The starting design is an antibody Fv directed at a PF01883 domain protein from Leptospira interrogans. Its structures and binding effects, like those of every mutant, are computed rather than measured.

Target: MATIETIKIQRELTKIKHPELKKDIVSLGMIGSLDIQEGETNILLKTPNQDRRIQIGLEAQIRQVLTKLEGIGKVKIKFEVDPKLVLDDSNKIPGVKM

Starting design: VH: QVQLQQPGTDLVKPGASVKLSCKASGYNFAYYWMHWVKQRPGQGLEWIGNILPADGKINQNEKFKNKATLTVDKSSSTAYMHLSSLTSEDSAVYYCAIDQNPERYWGQGTTLTVSS VL: DIVMTQSQKFMSTSVGDRVSVTCKASQNVLFFLAWYQQKPGQSPKALIYSISRRHSGVPDRFTGSGSGTDFTLTISDVQSEDLTEYFCEQIYSYPLTFGGGTKLEIK

Here is the predicted structure of the unmutated complex.
Amino acid sequence: MATIETIKIQRELTKIKHPELKKDIVSLGMIGSLDIQEGETNILLKTPNQDRRIQIGLEAQIRQVLTKLEGIGKVKIKFEVDPKLVLDDSNKIPGVKM
Amino acid sequence: QVQLQQPGTDLVKPGASVKLSCKASGYNFAYYWMHWVKQRPGQGLEWIGNILPADGKINQNEKFKNKATLTVDKSSSTAYMHLSSLTSEDSAVYYCAIDQNPERYWGQGTTLTVSS
Amino acid sequence: DIVMTQSQKFMSTSVGDRVSVTCKASQNVLFFLAWYQQKPGQSPKALIYSISRRHSGVPDRFTGSGSGTDFTLTISDVQSEDLTEYFCEQIYSYPLTFGGGTKLEIK
């Protein structure tokens, strides 16, 4: 559910590229939830598997871009394995049938 | 809780091969990378490689390309490392490990001795 | 390959002291730096990840610092159980590599 503050956070998250892919984490479908409360922003990220290097890298980048936002508060980041998530290095073409 | 069970010792002759095992429990084996690490007495740790059981993807240290082969058996939640053409330089403790971010969990290690 | 160098193999210290273990990377590894403790006959134990973040259950006397290529694990108020081996690991790129280790010994 998008709000004005949620939209600002999502816009900043689009600047973060997956460490091994060229697409940003929003376009890759990796944002599971954003929960904004007074003094606290909770972010759930989804990954297809548990890769420590990827998760540590994403956490660091998310903190770097979000701590600059006024009113962001404390940033909490969690990761959840979602085996159904498919990460694709290429530009996706929408499922347009001819 | 995460448990990685490894045999404690294995004694083999030079020139032979050995298949080291790591039986996992307490987590979803398929979706966590399994790492293998070598530690020779009085020396540091060397990362051999890792494998993702779900699809068999492997990242491997080039130094071990012709020495170690990583496999898994998902039905038994067991990872394997096959070491070939053994020499005394292969005598070491071999660990399996997984990451459950931010933690790394290690097996207790298998002490491999290659001796005539 | 990224070489992780711990220039001191052995360091002498006393209970209650402050000691710093250093680790140098051959290239920038960003935040991808971890520290481990290993007691004789045991598997490694994770202490620090992302340069300075302590794992759960790790005492506050262990602190990590540094950036880029130069990293430090500092142990304040050294306890007798801390007199063991410490090594760093980079997870920035494959192959993952470890420092050679630093053993803390009683003075």

Numbering is sequential along each chain. Binder residues carry HC (heavy chain) or LC (light chain); unprefixed residues belong to the target.

HC Tyr31, HC Tyr32 and HC Trp33 cover the target loop from Asn49 to Asp51. LC Phe31 and LC Phe32 lie against the following helix, whose Arg52 forms salt bridges with HC Asp99 and LC Glu89. Each mutant is built on and compared with the best design so far, the incumbent, which changes only where stated.

## Mutant 1

With HC Tyr32Lys and HC Asp99Gln, the binder is predicted to bind far less tightly. No reliable pose emerges. Losing a ring against Gln50 and an acid beside Arg52, while adding positive charge, may be responsible.

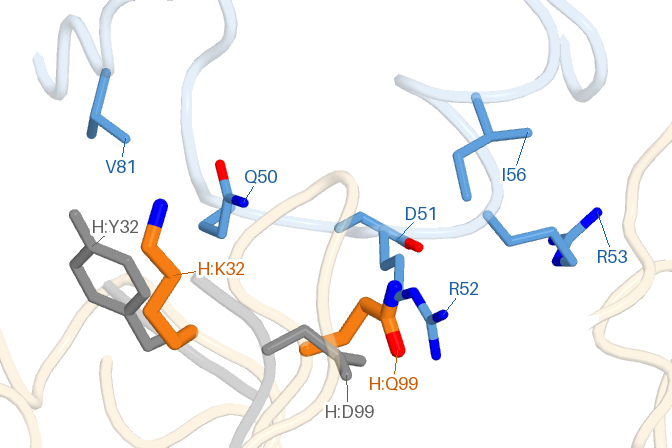
HC Tyr32Lys and HC Asp99Gln overlaid near Gln50 and Arg52, with old side chains gray, new ones orange and target residues blue. Throughout, dashed lines are the polar contacts of just the one model drawn; only those that persist from model to model count as bonds in the text.

## Mutant 2

HC Tyr31Ile and HC Trp33Leu seem to hurt predicted binding badly. Placement becomes uncertain. Smaller aliphatic side chains probably cannot reproduce the tyrosine's packing on Asn49, Val81 and Pro83 or the tryptophan's hydrogen bond to Asn49.

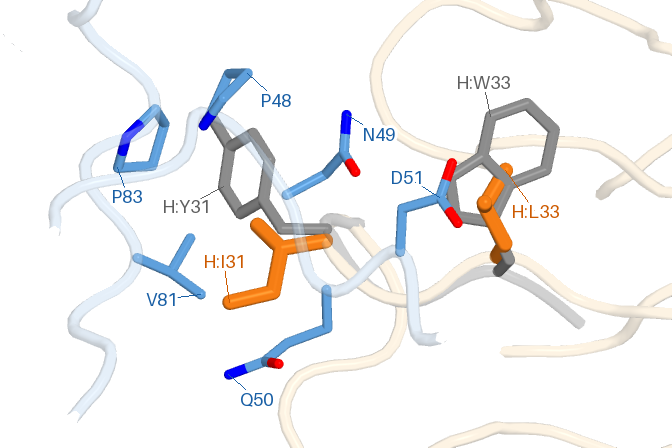
HC Tyr31Ile and HC Trp33Leu near Asn49, Asp51, Val81 and Pro83.

## Mutant 3

The expectation is that HC Asp99Tyr and HC Asn101Asp leave binding about unchanged. Both salt bridges to Arg52 disappear, as does a hydrogen bond to Gln55. HC Tyr99 may compensate by packing on Arg52 and making a backbone hydrogen bond with Gln50.

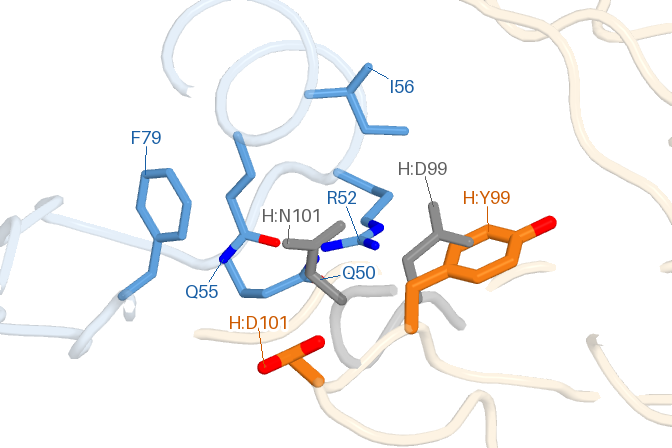
HC Asp99Tyr and HC Asn101Asp near Gln50, Arg52 and Gln55.

## Mutant 4

With LC Phe31Pro and LC Tyr94Trp, modelled binding is tighter. Proline keeps the contact with Ala60, while the larger indole rests against Arg53, which tyrosine only grazed. Aromatic faces suit arginine, a plausible source of the gain. This pair enters the incumbent.

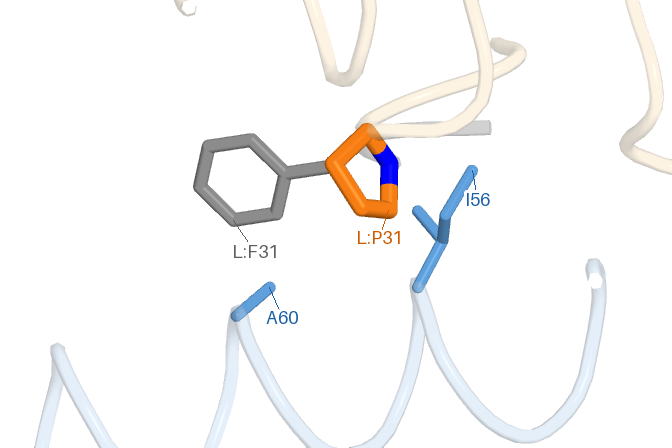
LC Phe31Pro near Ile56 and Ala60.

## Mutant 5

HC Tyr31Trp and LC Phe32His appear to damage predicted binding severely. The model finds no dependable pose. Tryptophan may crowd the site by Val81 and Pro83, and polar histidine may cover Ile56 and Gly57 less well than phenylalanine.

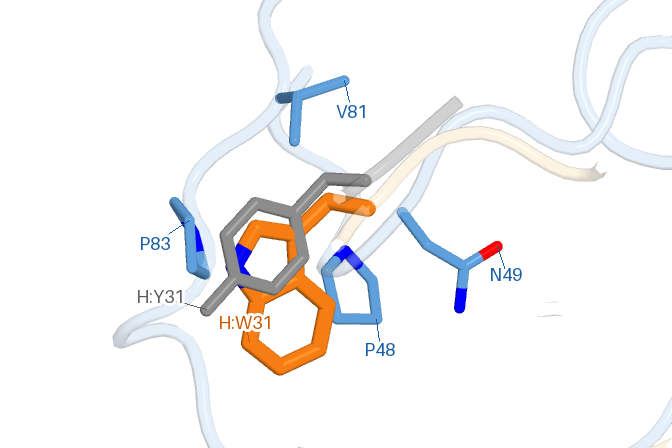
HC Tyr31Trp near Asn49, Val81 and Pro83.

## Mutant 6

HC Trp33Thr and HC Asp99Gln are expected to weaken binding greatly. The complex is poorly defined. The replacements remove the indole that engages Asn49 and Asp51 and a charge partner of Arg52; either loss could matter.

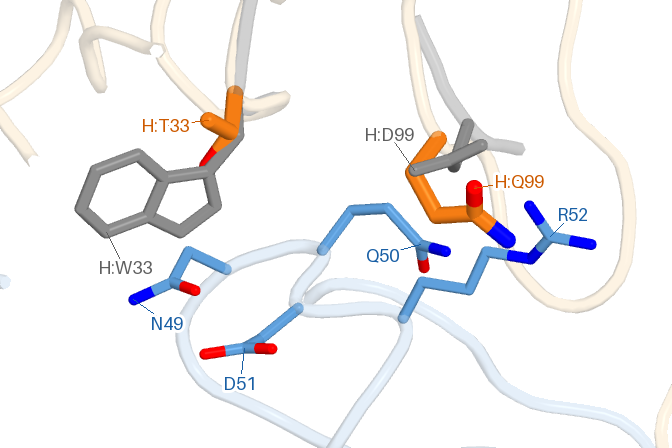
HC Trp33Thr and HC Asp99Gln overlaid near Asn49, Asp51 and Arg52.

## Mutant 7

With LC Pro31Lys and LC Ile91Gly, computed binding is much weaker. No pose is trustworthy. Glycine removes the side chain that meets Arg52 and Arg53, while lysine may suit the small, nonpolar Ala60 poorly.

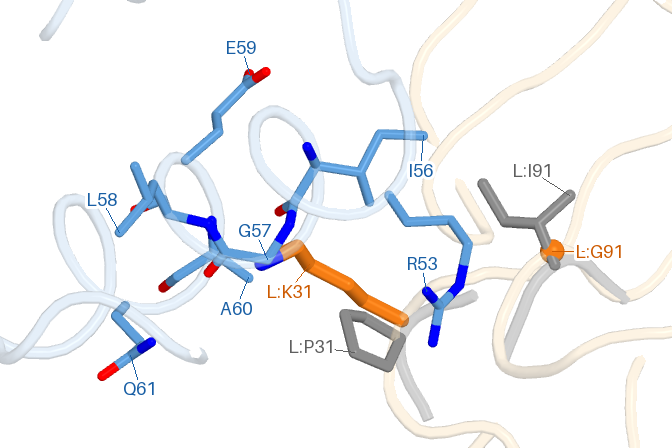
LC Pro31Lys and LC Ile91Gly overlaid near Arg53, Ile56 and Ala60.

## Mutant 8

HC Tyr32Ser and LC Ile91Met seem to help predicted binding. Serine keeps Gln50 but gives up Val81, and flexible methionine trades Arg52 for Ile56 while retaining Arg53. HC Trp33 gains a backbone hydrogen bond with Gln50, which may help offset HC Asp99 losing its salt bridge. Both replacements are carried forward.

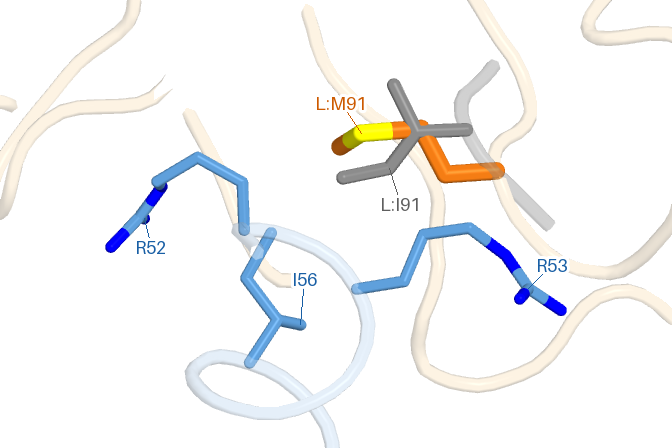
LC Ile91Met near Arg52, Arg53 and Ile56.

## Mutant 9

The prediction is that HC Pro102Arg and HC Glu103Arg weaken binding sharply. The pose becomes indeterminate. Both original residues border Arg52, HC Pro102 through a backbone hydrogen bond, so charge repulsion is a likely cause.

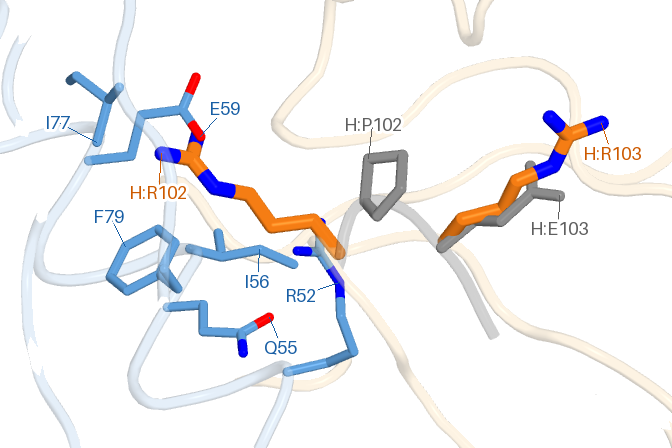
HC Pro102Arg and HC Glu103Arg overlaid near Arg52 and Gln55.

## Mutant 10

With LC Pro31Ala and LC Arg53Gln, the modelled binder holds less tightly. Alanine only brushes Ala60, and glutamine loses the salt bridge to Glu59 and packing on Arg63. Removing a like charge beside Arg63 apparently does not compensate.

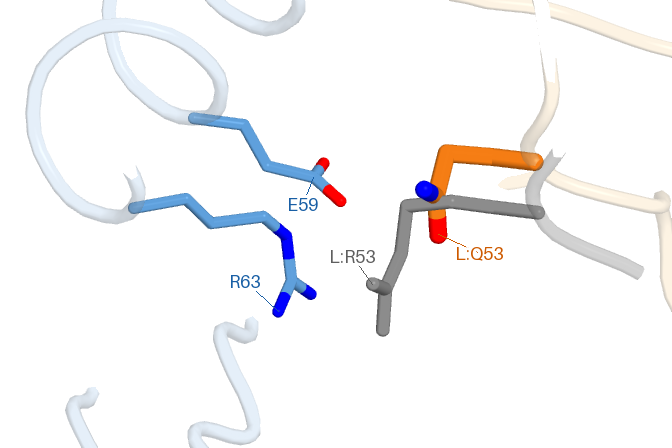
LC Arg53Gln near Glu59 and Arg63.

## Mutant 11

LC Met91Ile and LC Trp94Tyr appear to hurt computed binding. Both restore starting residues. Tyrosine still meets Arg53, but isoleucine leaves Ile56 for Arg52, and hydrogen bonds from HC Trp33 to Gln50 and LC Tyr49 to Glu59 vanish, suggesting a poorer overall fit.

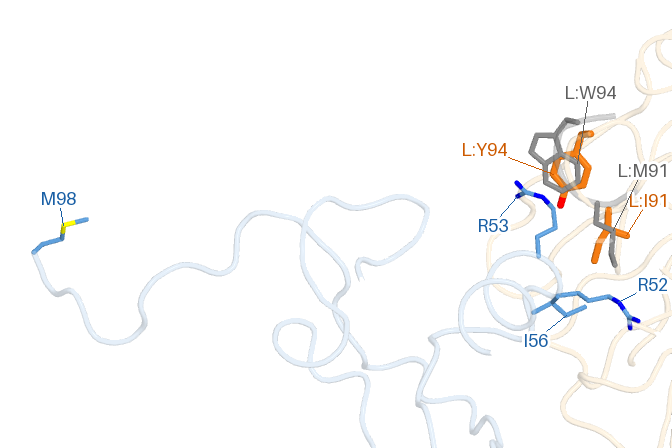
LC Met91Ile and LC Trp94Tyr near Arg52, Arg53 and Ile56.

## Mutant 12

HC Ser32Thr and HC Gln100Arg are expected to weaken binding substantially. Threonine still touches Gln50, arginine makes little contact, and HC Trp33 loses its bond with Gln50. These modest changes hardly explain so large a drop, though added positive charge may contribute.

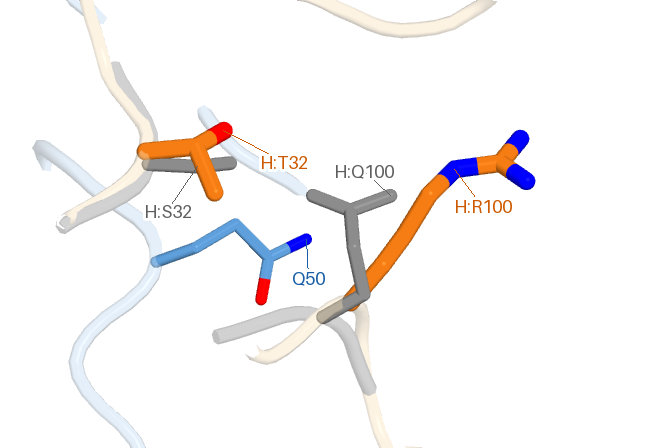
HC Ser32Thr and HC Gln100Arg near Gln50.

## Mutant 13

With HC Tyr31Gln and HC Asp99Trp, predicted binding is far weaker. No convincing placement is found. Glutamine lacks the ring that covers Val81 and Pro83, and tryptophan may fit badly where aspartate meets Gln50, Asp51 and Arg52.

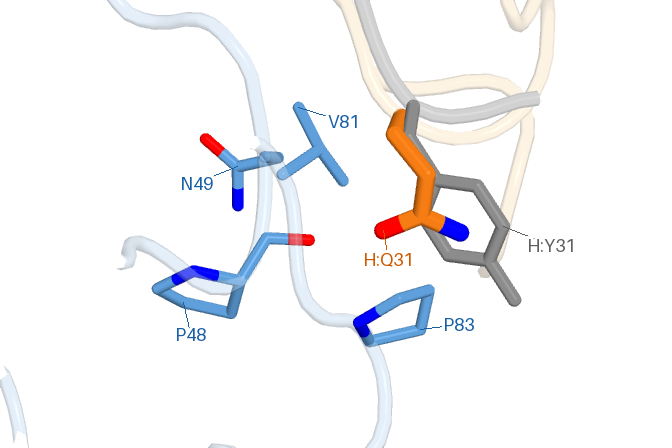
HC Tyr31Gln overlaid near Asn49, Val81 and Pro83.

## Mutant 14

HC Tyr31Ser and HC Asn101Pro seem to impair modelled binding. Serine keeps the backbone bond with Gln50 but loses the packing on Asn49, Val81 and Pro83. Proline gives up Phe79 and a backbone bond to Gln50, and its new packing around Arg52 seems insufficient compensation.

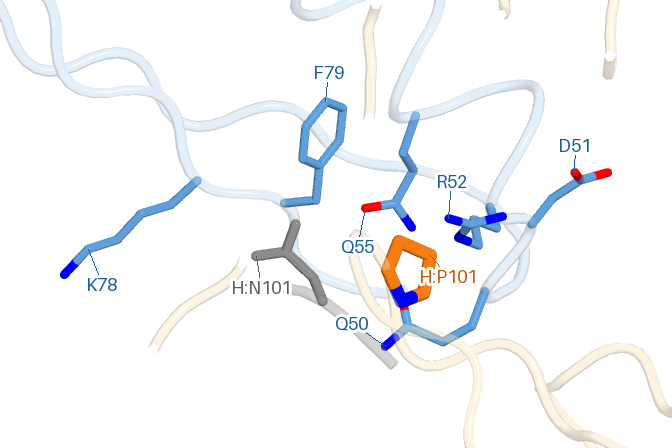
HC Asn101Pro near Gln50, Arg52, Gln55 and Phe79.

## Mutant 15

The expectation is that HC Leu52Ser and HC Asp99Phe weaken binding. The binder adopts a different pose, with serine grazing Thr3 and phenylalanine against Ile7. Their predecessors' contacts with Asn49 through Arg52 may have helped fix the original orientation.

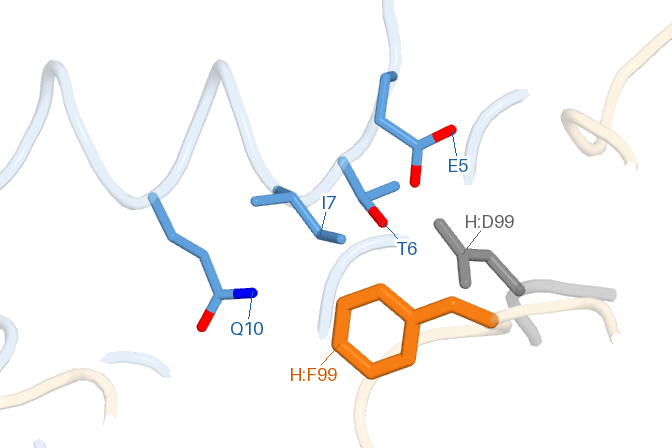
HC Asp99Phe near Thr6, Ile7 and Gln10, with the old binder laid onto the new pose.

## Mutant 16

With HC Pro102Ala and LC Met91Asp, the binder is predicted to bind more tightly. The pose shifts, and aspartate exchanges Ile56 packing for a salt bridge with Arg52. Alanine, which frees a backbone NH, adds a backbone bond to Gln55 and touches Phe79. These gains seem to outweigh HC Trp33 losing Gln50 and Asp51. This mutant becomes the incumbent.

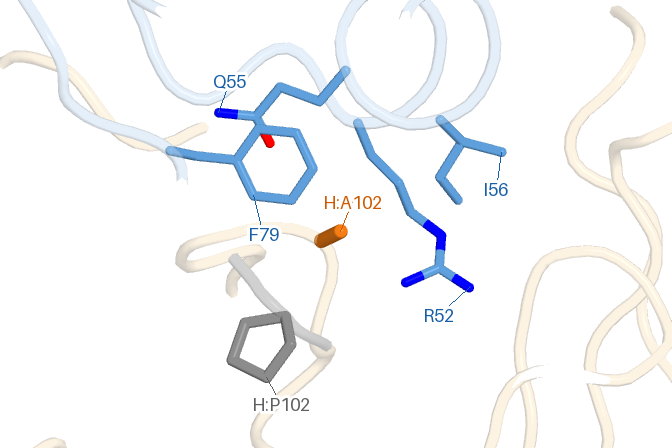
HC Pro102Ala near Arg52, Gln55 and Phe79.

## Mutant 17

HC Glu103Arg and LC Asp91Met appear very harmful to computed binding. No credible pose remains. Two acids near Arg52 go, including its new salt-bridge partner. Methionine served in an earlier incumbent, which casts suspicion on the arginine.

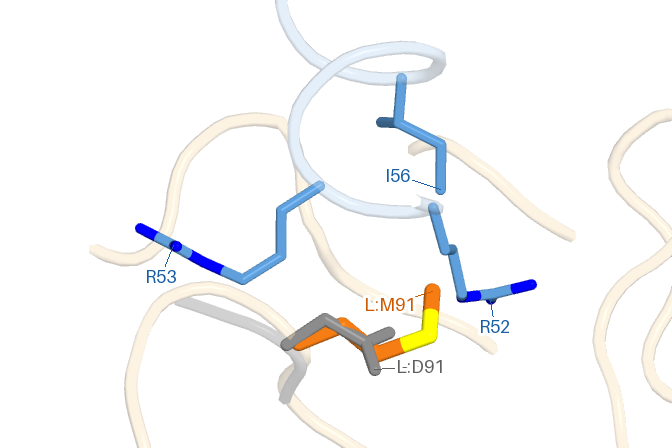
LC Asp91Met overlaid near Arg52, Arg53 and Ile56.

## Mutant 18

LC Pro31Phe and LC Phe32Tyr are expected to weaken binding. Both positions keep their partners, Ala60 and the Arg53, Ile56 and Gly57 patch, so local contacts offer no explanation. HC Asn101 and HC Ala102 lose Phe79, perhaps through a small change in seating.

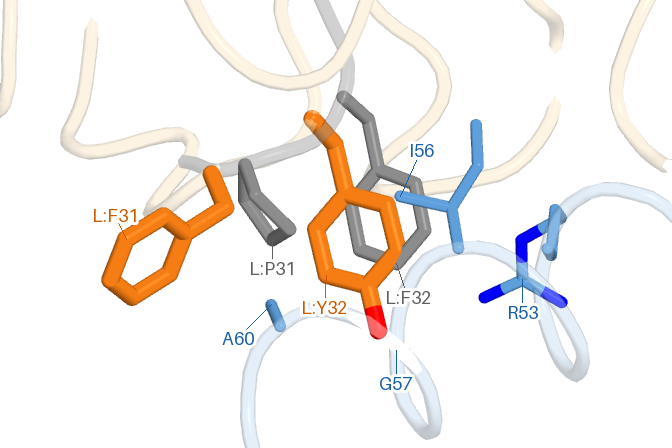
LC Pro31Phe and LC Phe32Tyr near Arg53, Ile56, Gly57 and Ala60.

## Final design and target preferences

Mutant 16 is the best overall, with a confidently modelled interface and far stronger predicted binding than the start. It carries HC Tyr32Ser, HC Pro102Ala, LC Phe31Pro, LC Ile91Asp and LC Tyr94Trp.

Final design: VH: QVQLQQPGTDLVKPGASVKLSCKASGYNFAYSWMHWVKQRPGQGLEWIGNILPADGKINQNEKFKNKATLTVDKSSSTAYMHLSSLTSEDSAVYYCAIDQNAERYWGQGTTLTVSS VL: DIVMTQSQKFMSTSVGDRVSVTCKASQNVLPFLAWYQQKPGQSPKALIYSISRRHSGVPDRFTGSGSGTDFTLTISDVQSEDLTEYFCEQDYSWPLTFGGGTKLEIK

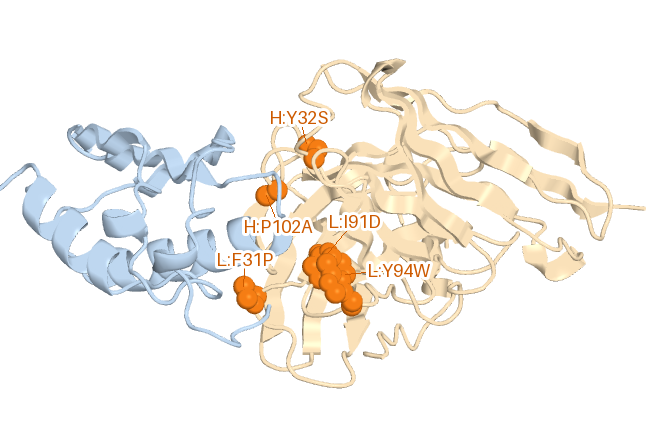
The final complex, with the target pale blue, the binder pale orange and side chains that differ from the start as orange spheres.

Because replacements come in pairs, individual contributions remain inferences. Over the target's loop, the predictions favor aromatic HC Tyr31 and HC Trp33, small HC Ser32 against Gln50, and HC Leu52 against Asn49. HC Asn101 and HC Ala102 supply hydrogen bonds and reach Phe79.

Along the helix, they favor acidic LC Asp91 paired with Arg52, broad LC Trp94 on Arg53, nonpolar LC Phe32 over Ile56 and Gly57, and compact LC Pro31 at Ala60. LC Arg53 and LC Tyr49 engage Glu59.

They disfavor stripping the rings from HC Tyr31 or HC Trp33 and, most consistently, adding positive charge, especially near Arg52: every mutant that introduces lysine or arginine is predicted to bind far more weakly.